# Minibinder variants against a Siphonobacter GIN domain protein

The target was the auto-transporter adhesin head GIN domain-containing protein from Siphonobacter.

Target sequence: MLLGYLLVLTMMACQPTLPTRVLEGTFVGPGSVQASQGGLTSYAEIEITLKPLTATTVEVSSPEFKSFIIQRLAHSGTTIFLSDNEQNLFHFSGEPSTRSLLVDWTTEIAGQRQTIRFGGRKKSLVFII

Starting binder sequence: SLLELLREHDRSLERELKQIEAEFEAVADEKGGDENMDELKEIAKLYVAVDRFRERVRERIERVEAAAAQ

Predicted complex (target, then binder):
Amino acid sequence: MLLGYLLVLTMMACQPTLPTRVLEGTFVGPGSVQASQGGLTSYAEIEITLKPLTATTVEVSSPEFKSFIIQRLAHSGTTIFLSDNEQNLFHFSGEPSTRSLLVDWTTEIAGQRQTIRFGGRKKSLVFII
Amino acid sequence: SLLELLREHDRSLERELKQIEAEFEAVADEKGGDENMDELKEIAKLYVAVDRFRERVRERIERVEAAAAQ
Repeated sequence: MLLGYLLVLTMMACQPTLPTRVLEGTFVGPGSVQASQGGLTSYAEIEITLKPLTATTVEVSSPEFKSFIIQRLAHSGTTIFLSDNEQNLFHFSGEPSTRSLLVDWTTEIAGQRQTIRFGGRKKSLVFII
Repeated sequence: SLLELLREHDRSLERELKQIEAEFEAVADEKGGDENMDELKEIAKLYVAVDRFRERVRERIERVEAAAAQ
């Protein structure tokens, strides 16, 4: 009992990072939001924030649209994430020089449909000393 | 521009497909054995998924290019 508890604590302290952790952050680029009863709003620059929830699930949020969750992400290691939903597009590329995100996603929340289109890159953190 | 971003994603997907092909070949070459078959099948499934996704991106590029040519 006590030894098993200690072993579990040691494993928890060495627990590997979720593969979706690389998605975490804010992406910036052009996009648009289409509401079902509203018009299309186009942005030269919009910010999208990704928050990993599980190994295959990410929350997508922005001030410009209602947040939604993408489930069942397919991935190759930690550098490629894409939707397996043939009707919607989500692609993250973790190449060091790009860290880019493509989103073309239609979701329905409380009977309200929205279509989000976005292409952008992860914001670079610049430390000002 | 959106077109430049879509083209960058298309190139990224092309590189990803080449990497997946290389992984498939590497696993197939590790040893001659049916023991690798399940891993090879999973790599092949990933290839098909990425390839289908790239086709959707390329279709969108074509539509944007056609609109710009008018």

All structures and binding outcomes described here came from computational prediction, not from measurement.

## L5->V + A49->I

The sequence containing L5->V + A49->I was predicted to bind the target far more tightly than the starting design. In the binder's first helix, V5 kept the old leucine's contact with target G119 and added target L102. In the second helix, A49 had only grazed target L82, whereas the larger I49 rested against target F81. Better hydrophobic fit may explain the gain, though neither replacement was tested alone. This mutant became the running best.

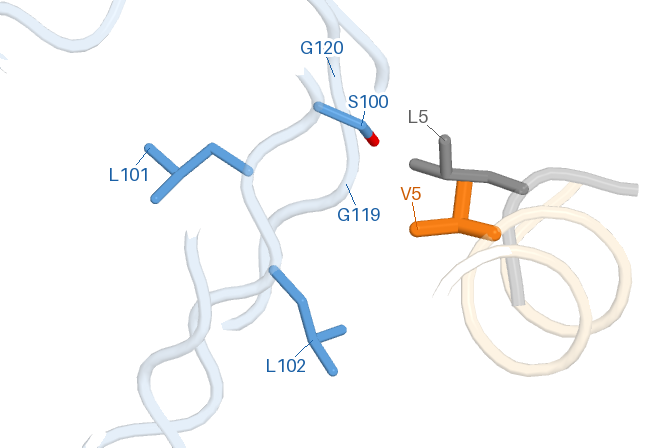
L5->V near target L102 and G119, with the old side chain in gray, the new one in orange and target residues in blue. These views use one predicted model apiece and draw its polar contacts as dashes; a bond that most other predictions lack is treated as absent in the text.

## F53->L + R60->F

The modeled complex suggested that F53->L + R60->F loosened binding relative to the running best. In the second helix, L53 retained target F81, L89 and H91 but lost the phenylalanine's contacts with L82 and S83. Binder R60 had formed a salt bridge with target D104, hydrogen-bonded to the Q87 backbone and lain against L89, while F60 made no lasting contact. Either loss could have been responsible, and the pair was dropped.

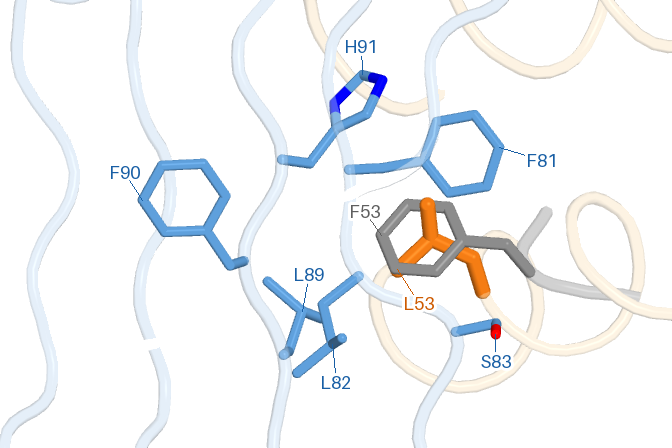
F53->L among target F81, L82, S83, L89 and H91.

## L2->M + E23->Q

L2->M + E23->Q left the binder's predicted hold on the target tighter than that of the running best. Near the binder's N-terminus, L2 had only brushed target L102 and R117, and the longer, flexible methionine reached target F118. Binder position 23 stayed clear of the target as either residue. The methionine offered the more visible explanation, but removing a negative charge may also have mattered. Both replacements were carried forward.

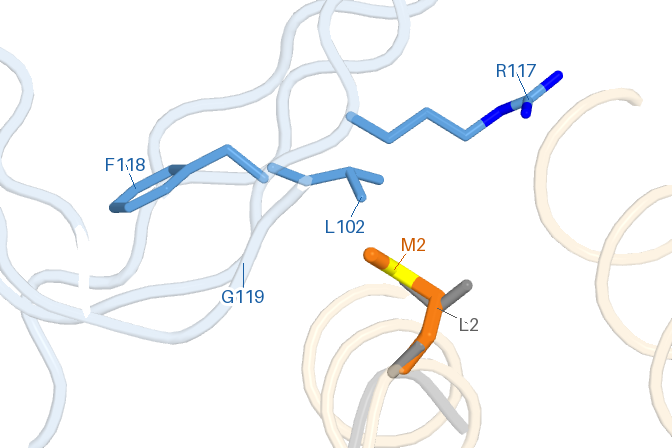
L2->M beside target L102, R117, F118 and G119.

## V50->A

Curator note — with V50->A in place, the binder plausibly bound worse than the running best, according to the prediction. V50, in the second helix, had leaned on target F81, whereas alanine only skimmed L82. A lone methyl group was probably too small to cover this hydrophobic patch, and valine was retained.

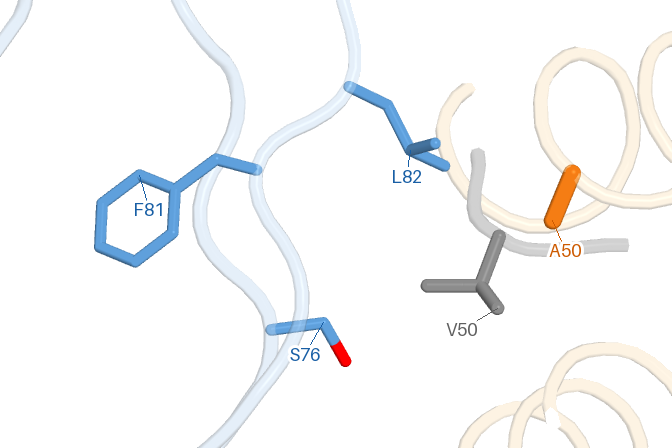
V50->A near target S76, F81 and L82.

## H9->N

Change: H9->N. Predicted effect on the binder's hold on the target: far looser than the running best. H9, in the first helix, had hydrogen-bonded to target H91 and S100 while nestling against both, along with L101 and L102. Asparagine preserved only the bond to H91 and the contact with L102. A small polar group apparently could not substitute for the ring's broad fit against the target strands, so histidine stayed.

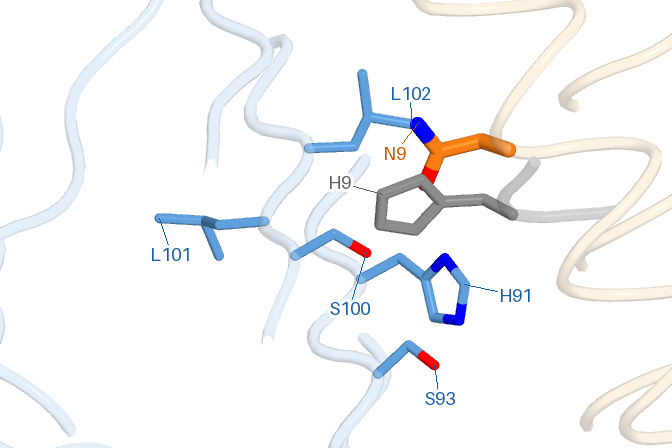
H9->N with target H91, S100, L101 and L102.

## V5->I + L46->A

The sequence containing V5->I + L46->A was predicted to bind much more loosely than the running best. Binder I5 extended beyond target G119 to G120 and R121. In the second helix, shortening L46 removed its contact with target S76, and binder F53 also came away from target F81 and S83. This mutant alone could not show how the cost was divided, and neither replacement was kept.

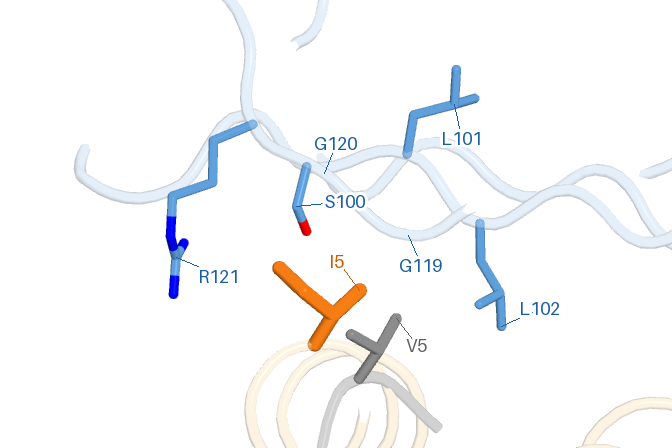
V5->I alongside target G119, G120 and R121.

## H9->A

The modeled complex indicated that H9->A loosened binding compared with the running best. Binder A9 touched only target H91, giving up the histidine's hydrogen bonds and its contacts with S100, L101 and L102. This again suggested that the site favored a ring able to both pack and hydrogen-bond. The contacts did not explain why alanine cost less than asparagine, although alanine generally suits helices better. H9 remained.

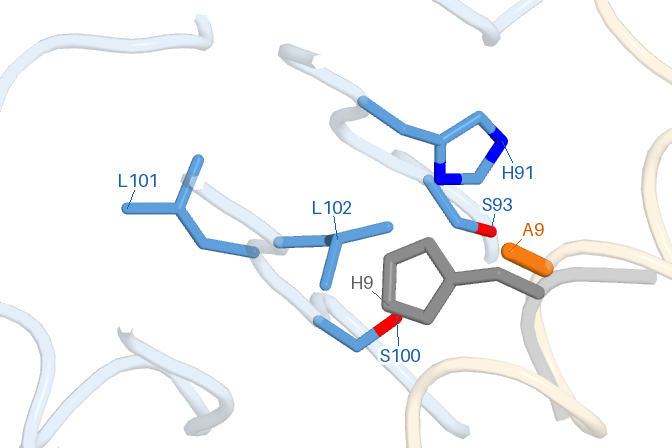
H9->A facing target H91, S100, L101 and L102.

## V5->I

V5->I on its own left the predicted hold looser than that of the running best. Isoleucine again spread across target G119, G120 and R121, while binder E16 lost its contacts with target S76, G77 and T79. The extra bulk may have nudged the first helix out of its preferred seat. The penalty was smaller than with V5->I + L46->A, implying that binder L46 also contributed. Valine was kept.

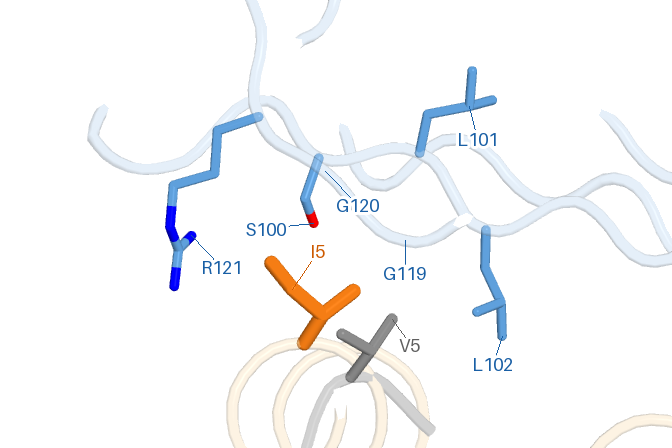
V5->I next to target L102, G119, G120 and R121.

## R56->K

Curator note — with R56->K in place, the modeled binder plausibly bound better than the running best. R56, in the second helix, had hydrogen-bonded to the backbone of target N85 and touched E86. Lysine instead lay along target D84 and L89 and formed a salt bridge with D84. Binder E16 also moved from target S76 toward I80, H91 and S93. The shorter cationic side chain seemed better placed to pair with the aspartate, and this mutant became the running best.

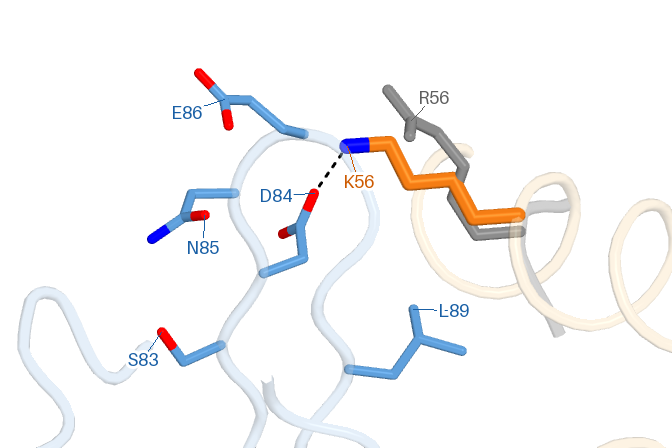
R56->K near target D84, N85, E86 and L89.

## Q19->R

Change: Q19->R. Computed effect on the binder's hold: looser than the running best. Q19, in the first helix, had only glanced off target I80 and E95. Arginine formed a salt bridge with E95, but binder E16 lost its hydrogen bonds to target H91 and S93, and binder V50 left target L82. The new ion pair with a loop residue probably did not repay those losses on the strands, and it was not adopted.

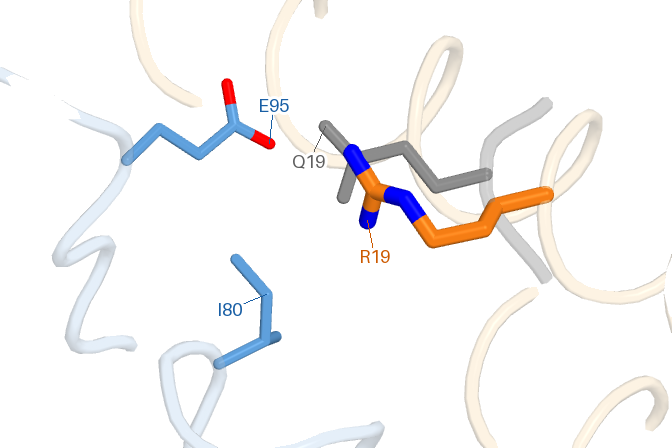
Q19->R with target I80 and E95.

## E8->D + F53->R

The sequence containing E8->D + F53->R was predicted to bind far more loosely than the running best, and it could not be placed reliably on the target. Binder E8 had formed a salt bridge with target R121, and binder F53 had covered target L82, S83, D84, L89, F90 and H91. Aspartate has less reach, and arginine would bring a charge into a largely hydrophobic site. Either could have been disruptive, but no dependable contacts were available to check. Both were discarded.

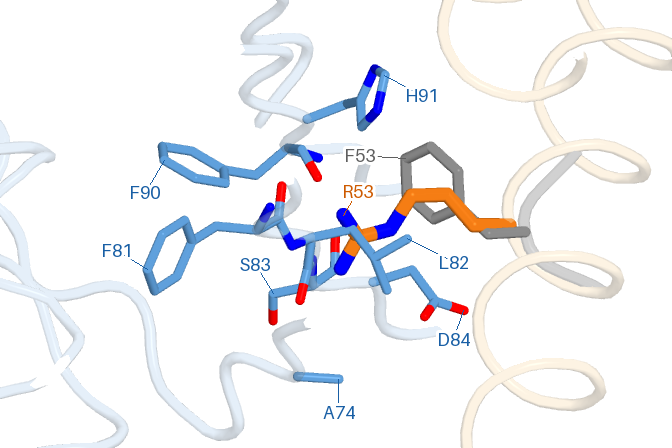
F53->R, with the mutant superimposed on the earlier design's pose, near target L82, D84, F90 and H91.

## F53->Y + R60->V

The modeled complex suggested that F53->Y + R60->V greatly loosened binding relative to the running best. The binder sat differently, with Y53 hydrogen-bonding to the backbone of target F90 and gaining F81 but leaving S83 and D84. Binder V60 could form neither the salt bridge to target D104 nor the bond to Q87. Binder E16 also lost target I80, H91 and S93. The two replacements' effects could not be separated, and neither was kept.

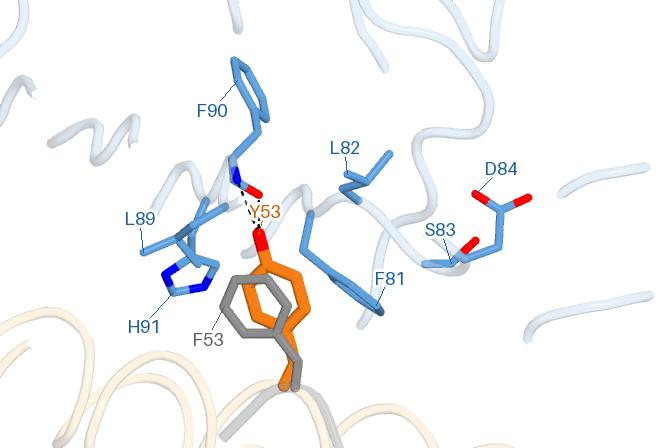
F53->Y among target F81, L82, L89, F90 and H91.

## R52->Q

R52->Q left the predicted hold about the same as that of the running best. Neither residue at this second-helix position engaged the target consistently, which probably explained why the charge was dispensable. The running best kept R52.

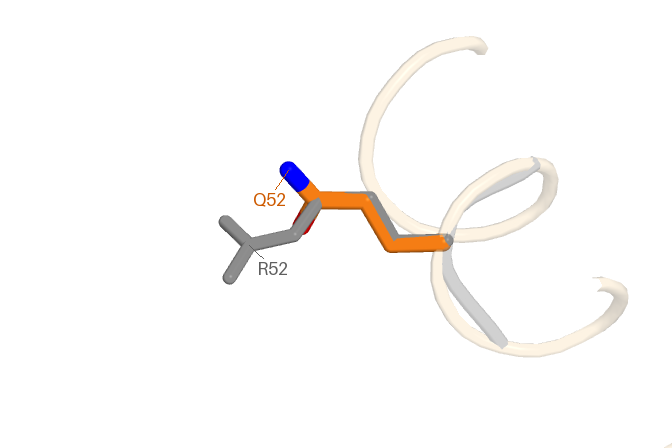
R52->Q, with no target residue near enough to be drawn.

## R63->E

Curator note — with R63->E in place, the modeled binder plausibly bound far worse than the running best. R63, late in the second helix, had made no persistent target contact, and glutamate only grazed target R117. Elsewhere, binder E16, L46 and F53 lost touch with target S93, S76 and D84, respectively. Local contacts did not explain so large a drop, though reversing the charge may have had longer-range effects. R63 stayed.

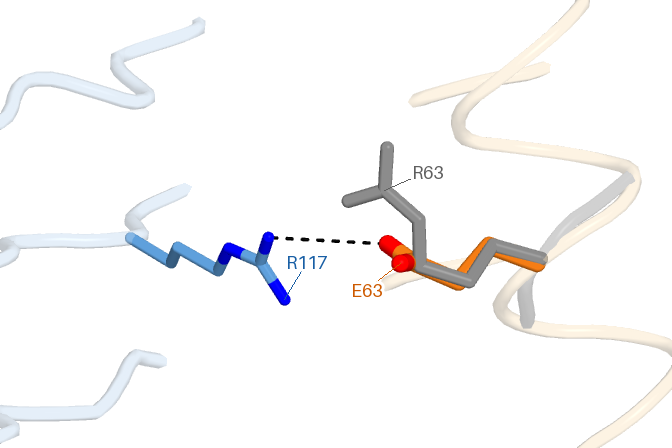
R63->E near target R117, with the old binder superimposed on the new pose.

## F53->Y + R60->Q

Change: F53->Y + R60->Q. Predicted effect on the binder's hold: far looser than the running best. Binder Q60 hydrogen-bonded to target D104 but lacked arginine's charge and its contacts with Q87 and L89. The binder again moved, with Y53 leaving target S83 and D84, and E16 leaving I80, H91 and S93. A neutral hydrogen bond thus did not rescue the tyrosine mutant, although either position could have been at fault. The pair was dropped.

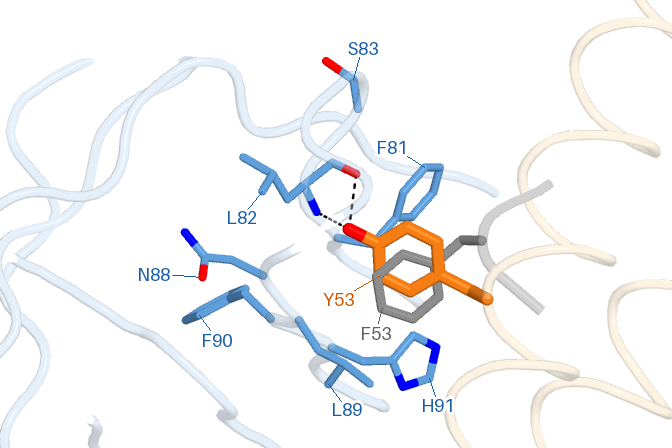
F53->Y beside target F81, L82, S83, L89, F90 and H91.

## L13->F

The sequence containing L13->F was predicted to bind much more loosely than the running best. Both side chains at this first-helix position touched target H91, but phenylalanine repositioned the binder. Binder E16, L46 and F53 lost contact with target S93, S76 and D84, respectively. The ring was probably too bulky for the available space, so leucine was retained.

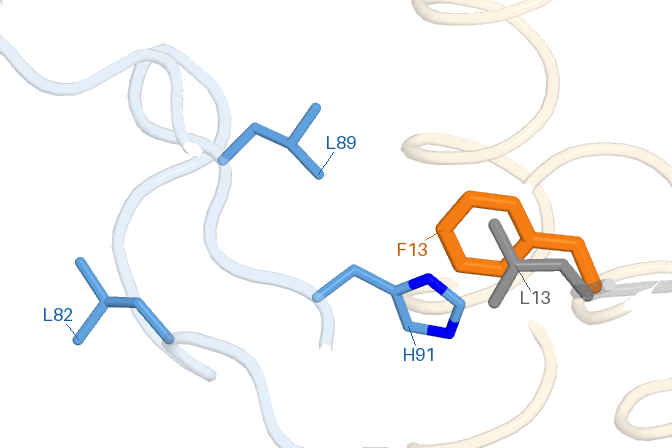
L13->F near target L82, L89 and H91.

## E16->D

The modeled complex indicated that E16->D sharply loosened binding versus the running best. Binder E16 had rested against target I80 and hydrogen-bonded to H91 and S93, whereas aspartate kept none of these. With the charge unchanged, the likely cause was the shorter reach. E16 stayed.

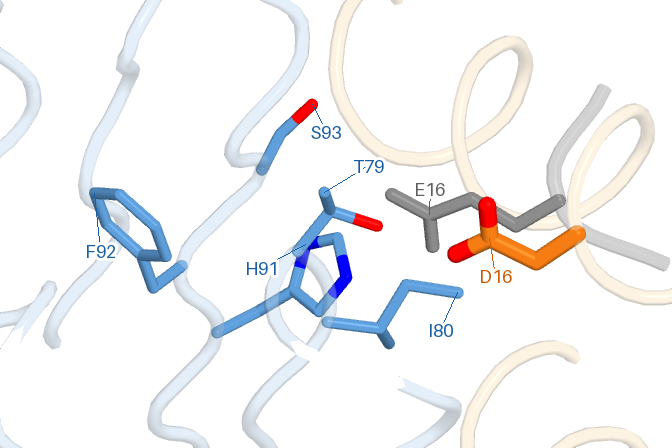
E16->D with target I80, H91 and S93.

## Overall best design

The best design carried L2->M + L5->V + E23->Q + A49->I + R56->K and was predicted to bind far better than the start, with a confidently modeled interface.

Final binder sequence: SMLEVLREHDRSLERELKQIEAQFEAVADEKGGDENMDELKEIAKLYVIVDRFREKVRERIERVEAAAAQ

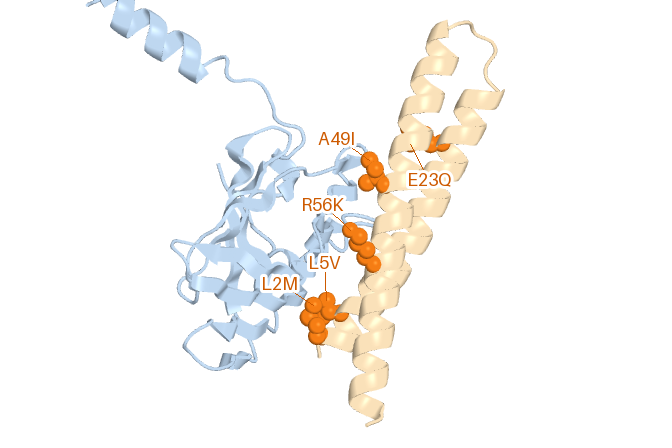
The whole final complex, with the target in pale blue, the binder in pale orange and side chains differing from the start as orange spheres.

## What the predictions favored

On the binder's first helix, the predictions favored a compact valine at 5 against target L102 and G119, histidine at 9 against H91 and S100 to L102, and leucine at 13 beside H91. Position 16 needed glutamate's length to reach target H91 and S93.

On the second helix, they favored hydrophobic side chains at 46 and 50, near target S76 and L82, and lysine at 56 to pair with target D84. Binder F53 covered the patch around target L82, L89 and F90, and binder R60 paired with target D104. Both appeared worth preserving, though neither was replaced alone. Binder M2 and I49 were likewise supported only in combinations, while position 52 tolerated glutamine.

The predictions disfavored extra bulk at binder positions 5 and 13, smaller side chains at 9, 16 and 50, arginine at 19 and glutamate at 63. An added contact did not guarantee better predicted binding when established contacts were lost elsewhere.